Mutations in a minibinder against the STAS domain-containing protein of Teredinibacter turnerae

Target sequence: MEAVTCTTKNNQQTVAFGQELTIFQVDDIHQAMLLGIDFEKDVYLDLSQIKEFDTTGVQLLIALNKSITSNGKKTYLSEASEDAQSCLELFNITDLFAAAHA

Starting binder: SDEEDRKLKRIFFGVSDYIINKARNGNGRLPGGISIKEAKDILDIIIERLKENLERLKKNEPKLKKLIKYIELAIKYYEELRKLL

Here is the predicted structure of the unmutated complex.
């Protein structure tokens, strides 16, 4: 199972995470994001598959958001599992991300 | 609940030196890299956000004593990490 997949479809970049975004995956995910993301465009985060999520994942998502917003773009939270939502709420960072619209 | 306790413990296991290690090796080629300055900024954001949530919980949900205690511990850990930078 891939830890992260970076795709672009219909001019929309999506970063889709696997089941774990923790200390054991964040280095590989960071490198994949550096190679797979255009940081001068909006990014959509798909956390729908997350079952394990820790503070190192939080740090990585904040770093991603800082990079995207520094270029005047937005990081959208398109989907989140219950586990992902709980962790984002624990750290009080959900509102750092833009809400994806239906 | 016992499941919430296990989740909270897992969440905090990855805190120790990840940010410092990334800052030490931070020659990111693009805005997604983590420099020492960015590590400081990220830690400052996390500390601020946890303190805000702690204040909210103590005011509005003081019965959640275990969660409040874990957030207090997390703030202390992040402040110690911040001192290393």
């Amino acid at each position: 199972m891939e830890a992260v997949t970076c795709t672009t479809k219909n001019n929309q970049q999506t970063v889709a995470f696997g089941q774990e975004l923790t200390i054991f995956q964040v280095d590989d995910i960071h490198q994949a994001m550096l190679l797979g993301i255009d940081f001068e465009k909006d990014v959509y985060l798909d956390l729908s598959q997350i079952k394990e999520f820790d503070t190192t994942g939080v740090q990585l998502l904040i770093a991603l958001n800082k990079s995207i917003t520094s270029n005047g773009k937005k990081t959208y939270l398109s989907e989140a599992s219950e586990d992902a939502q709980s962790c984002l709420e624990l750290f009080n960072i959900t509102d750092l991300f833009a809400a994806a619209h239906a | 609940s016992d499941e919430e306790d296990r989740k909270l413990k897992r969440i905090f296991f990855g805190v120790s030196d990840y940010i410092i290690n990334k800052a030490r090796n931070g020659n990111g080629r693009l805005p997604g890299g983590i420099s020492i300055k960015e590590a400081k900024d990220i830690l400052d954001i996390i500390i601020e956000r946890l303190k805000e949530n702690l204040e909210r919980l103590k005011k509005n949900e003081p019965k959640l004593k275990k969660l409040i205690k874990y957030i207090e511990l997390a703030i202390k850990y992040y402040e110690e990490l911040r001192k290393l930078l």

All structures and binding outcomes here come from predicted models of the complex, not from measurements.

1. V15D changes a binder loop residue that only grazes the target's Thr55. The mutant ranks far better than the starting design and becomes the parent sequence, on which further mutations are made. Asp15 lies against target Phe24, while the binder's Ile34 and Ile46 gain contact with target Gln59. The new carboxylate forms no salt bridge, so its own contacts hardly explain so large a gain.

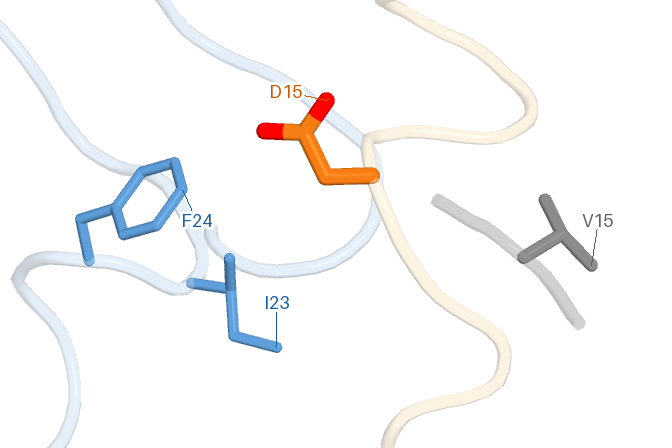
V15D beside target Ile23 and Phe24, with the old side chain gray, the new one orange and target residues blue. The close-ups each come from a single predicted structure, whose polar contacts are dashed; only those that persist from model to model count as bonds in the text.

2. E52Q removes a charge from binder helix 3, where Glu52 brushes the target's Asn92. The ranking hardly moves, and the parent sequence stays. Gln52 makes a hydrogen bond to Asn92, which may do little more than replace bonds to water.

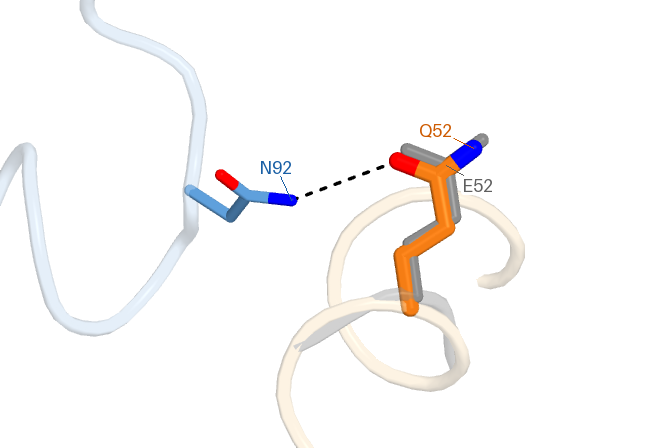
E52Q beside target Asn92.

3. F12Q replaces a ring in binder helix 1 that rests on the target's Leu90 and Phe91. The modelled interaction gets much weaker, so Phe12 is retained. The binder shifts, leaving Gln12 only skimming target Asp54 and Thr55, and binder Ile11 loses its backbone hydrogen bond to Thr55. The ring probably anchors the helix on a hydrophobic patch that an amide covers poorly.

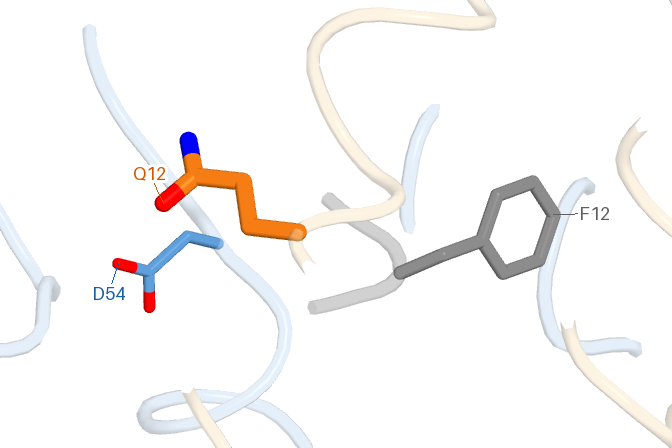
F12Q near target Asp54.

4. I11L + D15R + I34N alters helix 1 and two loop positions. Ile11 contacts target Leu90 and Phe91 and pairs with the Thr55 backbone, Asp15 meets target Phe24, and Ile34 covers target Gln59 and Ala63. This mutant ranks far worse and is dropped. Leu11 still reaches Leu90 but loses Phe91 and the backbone bond, Arg15 moves to target Ile23, and Asn34 has no lasting partner. Lost hydrophobic packing is a plausible cause, though no mutation is isolated.

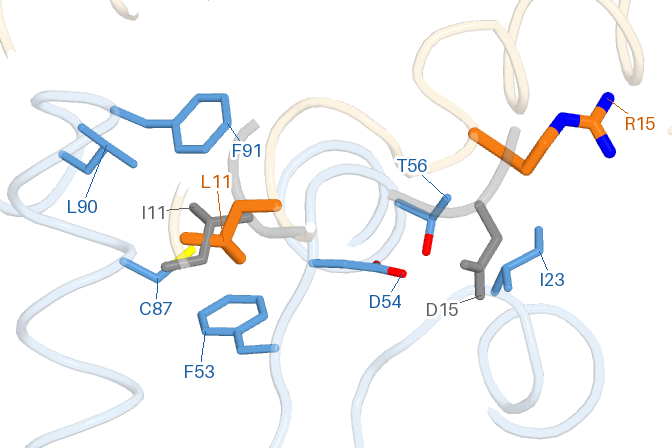
I11L and D15R among target Ile23, Asp54, Cys87, Leu90 and Phe91.

5. F12E puts an acid in place of the helix 1 ring lying on target Leu90 and Phe91. The result ranks far worse, leaving the parent sequence unchanged. In a shifted pose, Glu12 sits near the like charge of target Asp54, and binder Ile11 loses its bond to target Thr55. Repulsion may contribute, but neutral glutamine also fares badly, pointing to the missing ring as the shared problem.

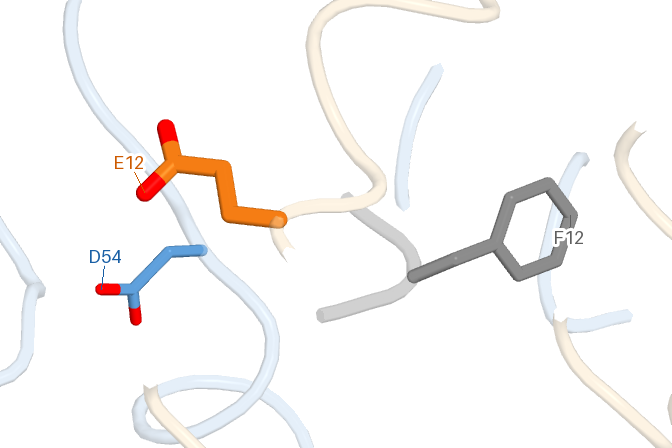
F12E near target Asp54.

6. K7Y + I42V + L67V spans helices 1, 3 and 4. Lys7 forms a salt bridge with target Asp83, Ile42 sits against target Gln59, Ile62 and Ala63, and Leu67 touches target Leu90. The modelled interaction gets stronger, and all three mutations enter the parent sequence. Tyr7 gives up the salt bridge to rest on Leu90, joined by binder Leu8, while Val42 keeps the same partners and Val67 largely withdraws. Fuller coverage of Leu90 by helix 1 may explain the gain, but the credit belongs to the set.

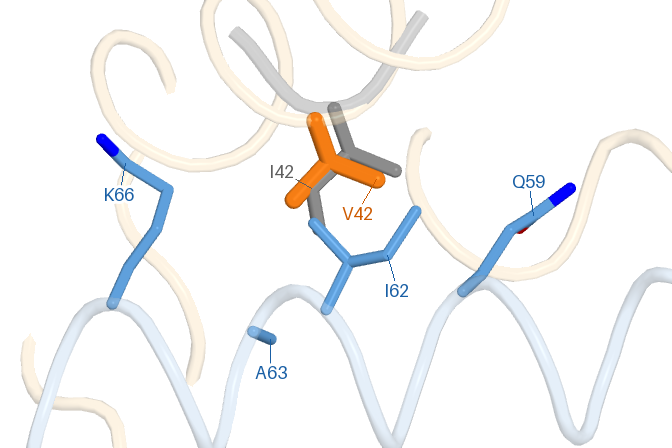
I42V against target Gln59, Ile62, Ala63 and Lys66.

7. R10H + I11F + Y18T involves helices 1 and 2. Arg10 grazes target Glu52 and Asp54, and Ile11 contacts target Thr55, Cys87, Leu90 and Phe91. Tyr18 covers target Ile23, Val26 and Thr56 and hydrogen-bonds to Asp27. The mutant ranks much worse and is set aside. His10 makes only glancing contacts, Phe11 trades Phe91 for target Phe53, and Thr18 retains just Ile23. Threonine seems too short to replace tyrosine, and a ring may fit poorly at position 11.

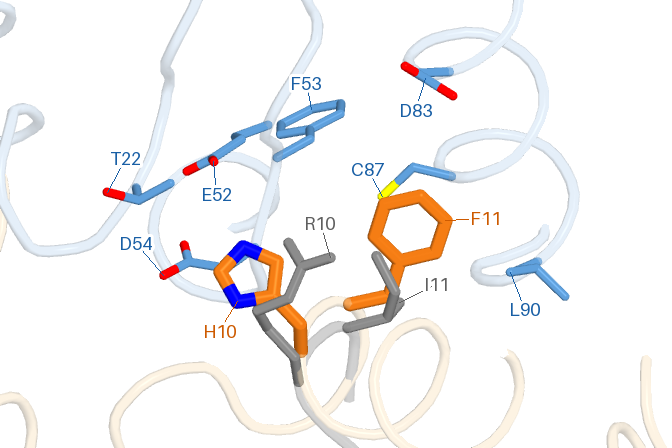
R10H and I11F near target Glu52, Phe53, Asp54, Cys87 and Leu90.

8. S16E + K22S changes helix 2, where the Ser16 backbone bonds to target Gln59, and Lys22 pairs with target Asp27 and leans on His30. The modelled interaction is essentially unchanged, and neither mutation is kept. Glu16 only brushes target Ile23 and Thr56, and Ser22 has no steady contact. The lysine's salt bridge appears dispensable here, perhaps because water competes for both charges.

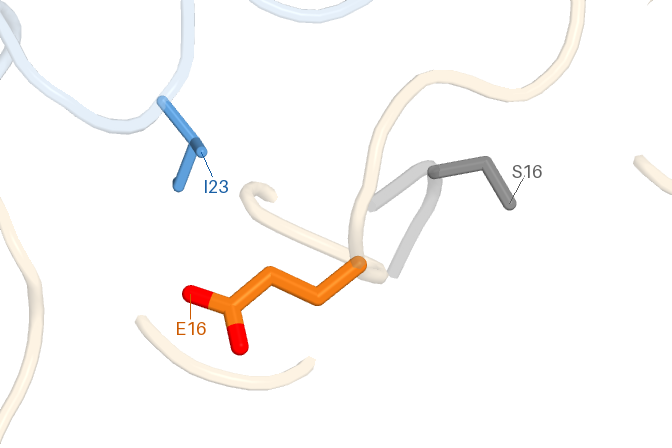
S16E near target Ile23.

9. L30I swaps isomers in a binder loop, where Leu30 touches target Ala63 and bonds through its backbone to target His30. The mutant ranks about level with the parent sequence, which stays. Ile30 holds neither contact, suggesting that this loop position contributes little.

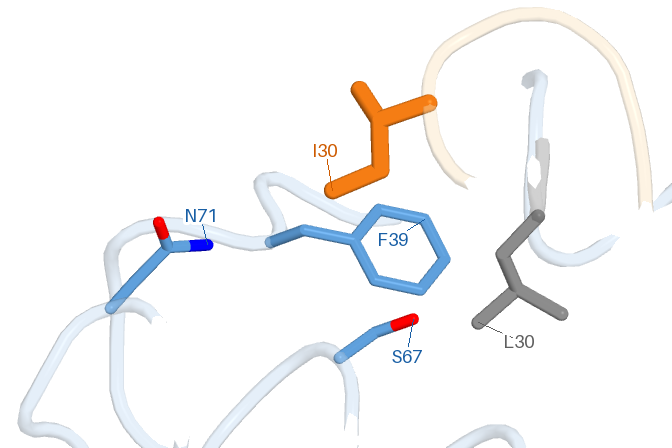
L30I with target Phe39, Ser67 and Asn71.

10. V42T + I45W changes neighbouring turns of helix 3. Val42 rests on target Gln59, Ile62 and Ala63, and Ile45 on target Ile62 and Lys66. The modelled interaction becomes far weaker, and the pair is discarded. Thr42 scarcely reaches Gln59, Trp45 lies on target Ile62, Ile93 and Leu96, and binder Asp41 loses its salt bridge to Lys66. A hydroxyl on a nonpolar surface, a bulky indole, or both may keep the helix from seating closely.

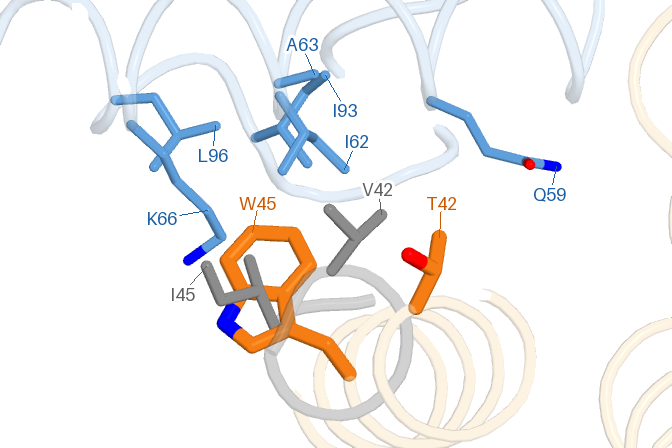
V42T and I45W facing target Gln59, Ile62, Lys66, Ile93 and Leu96.

11. S16A + R49Q alters helices 2 and 3. Ser16 bonds through its backbone to target Gln59, while Arg49 hydrogen-bonds to target Asn92, lies along Ile93 and Leu96, and pairs with Asp95. This mutant ranks better and becomes the parent sequence. Ala16 preserves the backbone bond, and Gln49 still bonds to Asn92 and touches Ile93, without Asp95 or Leu96. The contacts leave the gain unclear, although alanine's preference for helices or the amide's fit to Asn92 could help.

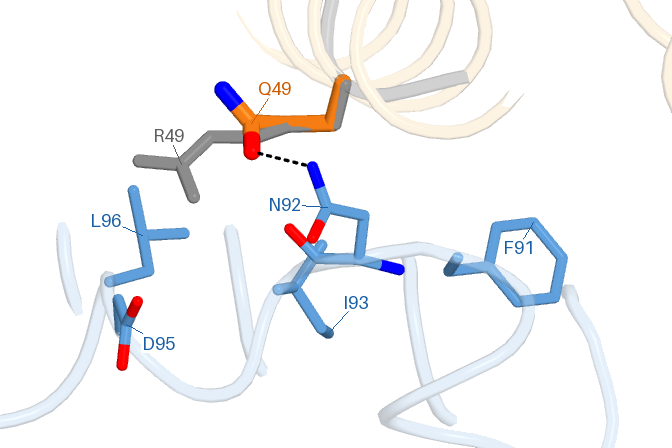
R49Q beside target Asn92, Ile93, Asp95 and Leu96.

12. K22T + V42Y + I45Q replaces the helix 2 lysine that engages target Asp27 and His30, together with two helix 3 residues that meet over target Ile62. The mutant ranks far worse and is not kept. No reliable pose emerges, so new contacts cannot be read. Since losing Lys22 is tolerated in mutant 8, suspicion falls on the bulk of Tyr42 or the polarity of Gln45.

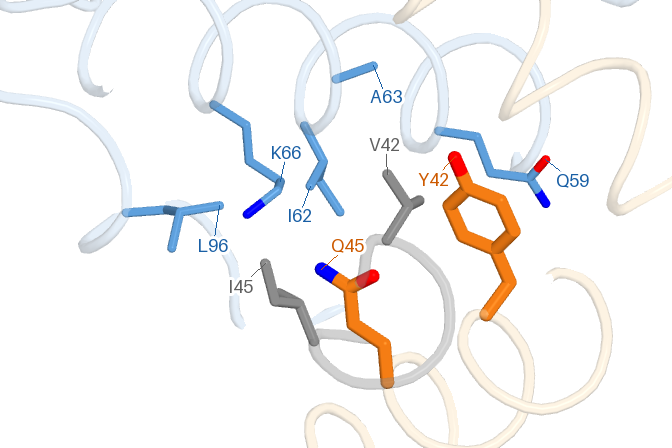
V42Y and I45Q with target Gln59, Ile62, Ala63, Lys66 and Leu96.

13. R56S shortens a helix 3 residue that has no regular partner on the target. The ranking is much the same, and the parent sequence stands. Ser56 also stays clear of the target, as expected of a position outside the interface.

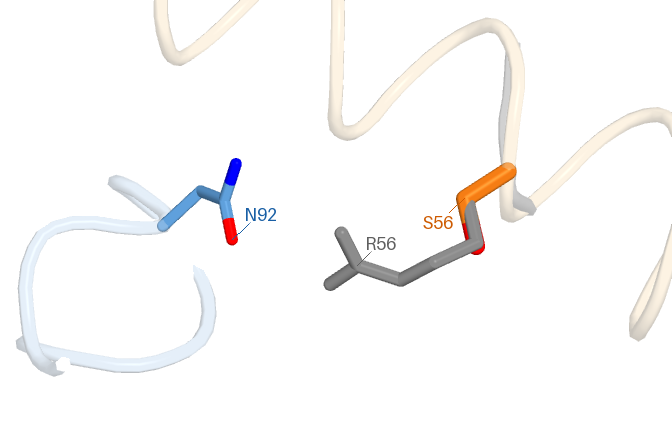
R56S with target Asn92.

14. Y7F + I11W + Q49D changes helices 1 and 3. Tyr7 rests on target Leu90, Ile11 meets target Thr55, Cys87, Leu90 and Phe91, and Gln49 engages target Asn92 and Ile93. The modelled interaction gets much weaker, so none is carried forward. The prediction cannot place the binder with confidence. Tryptophan may crowd the site that isoleucine fills, and Asp49 could be repelled by target Asp95.

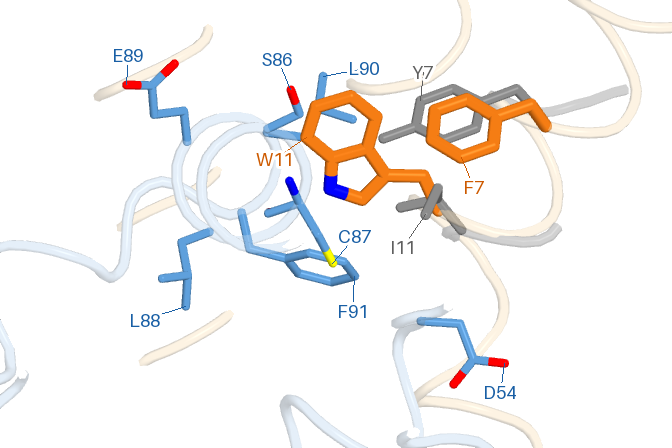
Y7F and I11W with target Asp54, Cys87, Leu90 and Phe91.

15. L8F + R10F + G32H introduces rings into helix 1 and a loop. Leu8 touches target Leu90, Arg10 skims target Glu52, Phe53 and Asp54, and the Gly32 backbone bonds to target His30. Ranking far worse, the mutant is dropped. Its pose is too uncertain to interpret, though crowding near Leu90 or the loss of glycine's backbone freedom could be responsible.

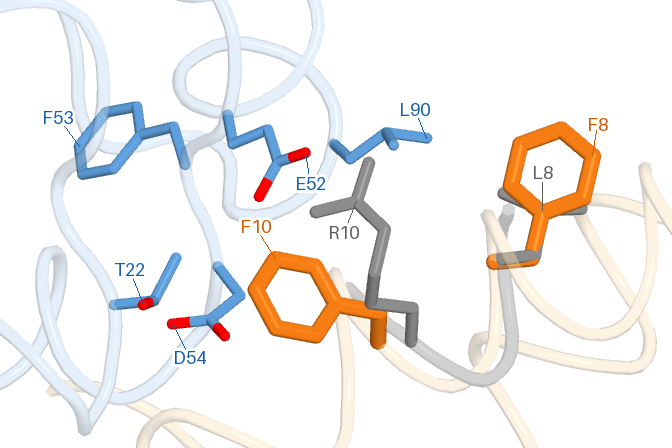
L8F and R10F with target Glu52, Phe53, Asp54 and Leu90.

16. E52D + I71R changes binder Glu52 in helix 3 and Ile71 in helix 4, which lightly touch target Asn92 and Leu90, respectively. The mutant ranks far worse than the parent sequence and is rejected. There is no dependable pose. Position 52 tolerates glutamine, so Arg71 is the likelier cause, perhaps by bringing charge near the hydrophobic patch or disturbing the binder's own packing.

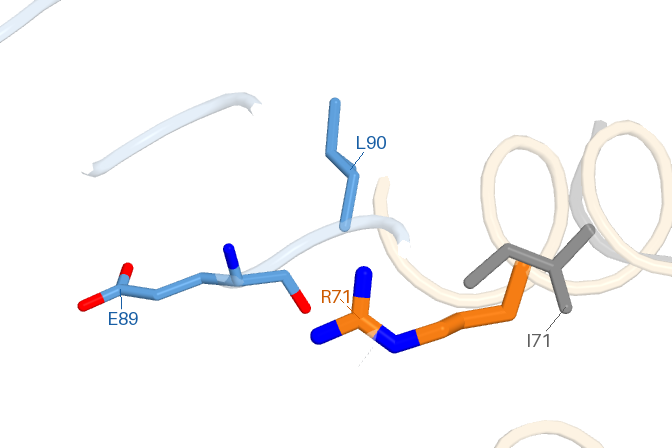
I71R with target Glu89 and Leu90.

17. I19H + D41Q + I45L covers helices 2 and 3. Ile19 lies against target Gln59 and bonds to it through the backbone, Asp41 forms a salt bridge with target Lys66, and Ile45 contacts target Ile62, Lys66 and Leu96. The modelled interaction weakens sharply, and the parent sequence is retained. His19 barely reaches Gln59, Gln41 touches Lys66 without a charge pair, and Leu45 loses Lys66. Binder Ala16 and Tyr18 also lose hydrogen bonds, so a loosened helix 2 may be part of the cost.

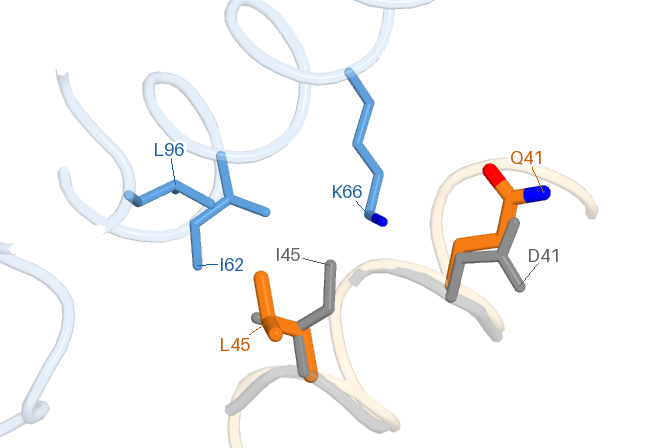
D41Q and I45L beside target Ile62, Lys66 and Leu96.

18. Q49Y + E52S lies in helix 3, where Gln49 bonds to target Asn92 and touches Ile93, and binder Glu52 grazes Asn92. No real change in rank follows, and the pair is not adopted. Tyr49 keeps the backbone bond and packing but lacks the side-chain bond, while Ser52 remains marginal. The glutamine amide therefore seems optional.

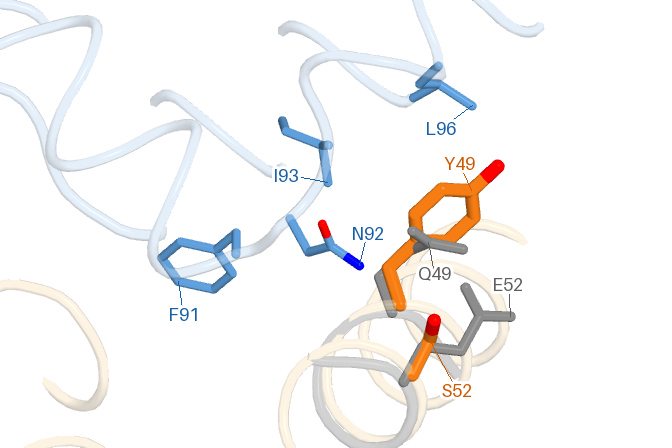
Q49Y and E52S near target Phe91, Asn92, Ile93 and Leu96.

19. K22R + D41L + L50K alters helices 2 and 3. Lys22 engages target Asp27 and His30, Asp41 pairs with target Lys66, and Leu50 rests on target Phe91. This mutant ranks far worse and is discarded. The model finds no trustworthy arrangement of the complex. Placing a charge against Phe91 and removing the partner of Lys66 are more plausible causes than the conservative change at position 22.

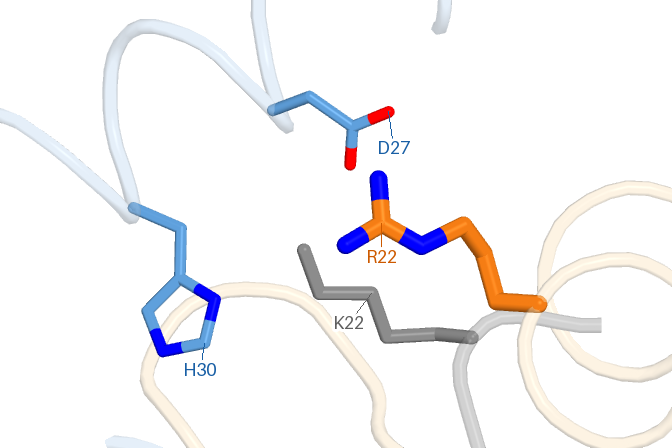
K22R with target Asp27 and His30.

The best design overall is mutant 11, which carries K7Y + V15D + S16A + I42V + R49Q + L67V. It ranks far better than the start, and its interface is predicted with confidence.

Final binder: SDEEDRYLKRIFFGDADYIINKARNGNGRLPGGISIKEAKDVLDIIIEQLKENLERLKKNEPKLKKVIKYIELAIKYYEELRKLL

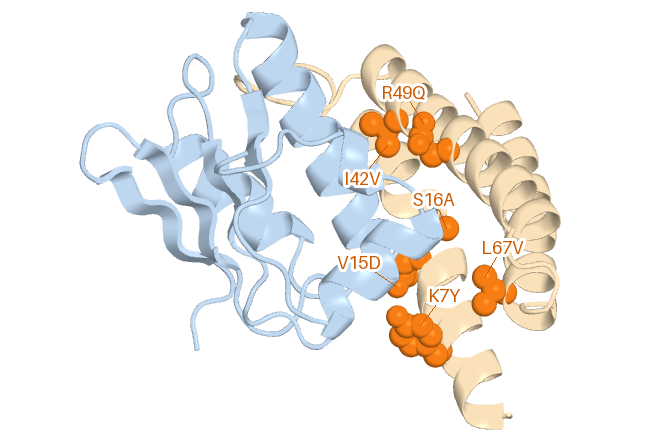
The whole final complex, with the target pale blue, the binder pale orange and side chains that differ from the start as orange spheres.

The predictions favor a binder that covers the target's Leu90 and Phe91 with hydrophobic side chains, here Tyr7, Leu8, Ile11, Phe12 and Leu50. The evidence is clearest for Phe12, while Ile11 also supplies a backbone bond to target Thr55. Around target Ile62, they favor compact, branched residues at binder positions 42 and 45, with Asp41 facing target Lys66.

Near target Ile23, aspartate at binder position 15 is the only mutation that improves the ranking by itself. The best design follows it with a small Ala16, an aromatic Tyr18 over target Ile23 and Val26, and an aliphatic Ile19 on target Gln59. Binder position 49 can meet target Asn92 with either glutamine or tyrosine, and binder positions 22, 30, 52 and 56 allow some variation.

The predictions disfavor polar or charged replacements for binder Phe12. With less certainty, because these mutations come in groups, they also disfavor large rings at binder positions 11, 42 and 45, polar residues at 19, 42 and 45, a short side chain at 18, and positive charge at 15, 50 or 71.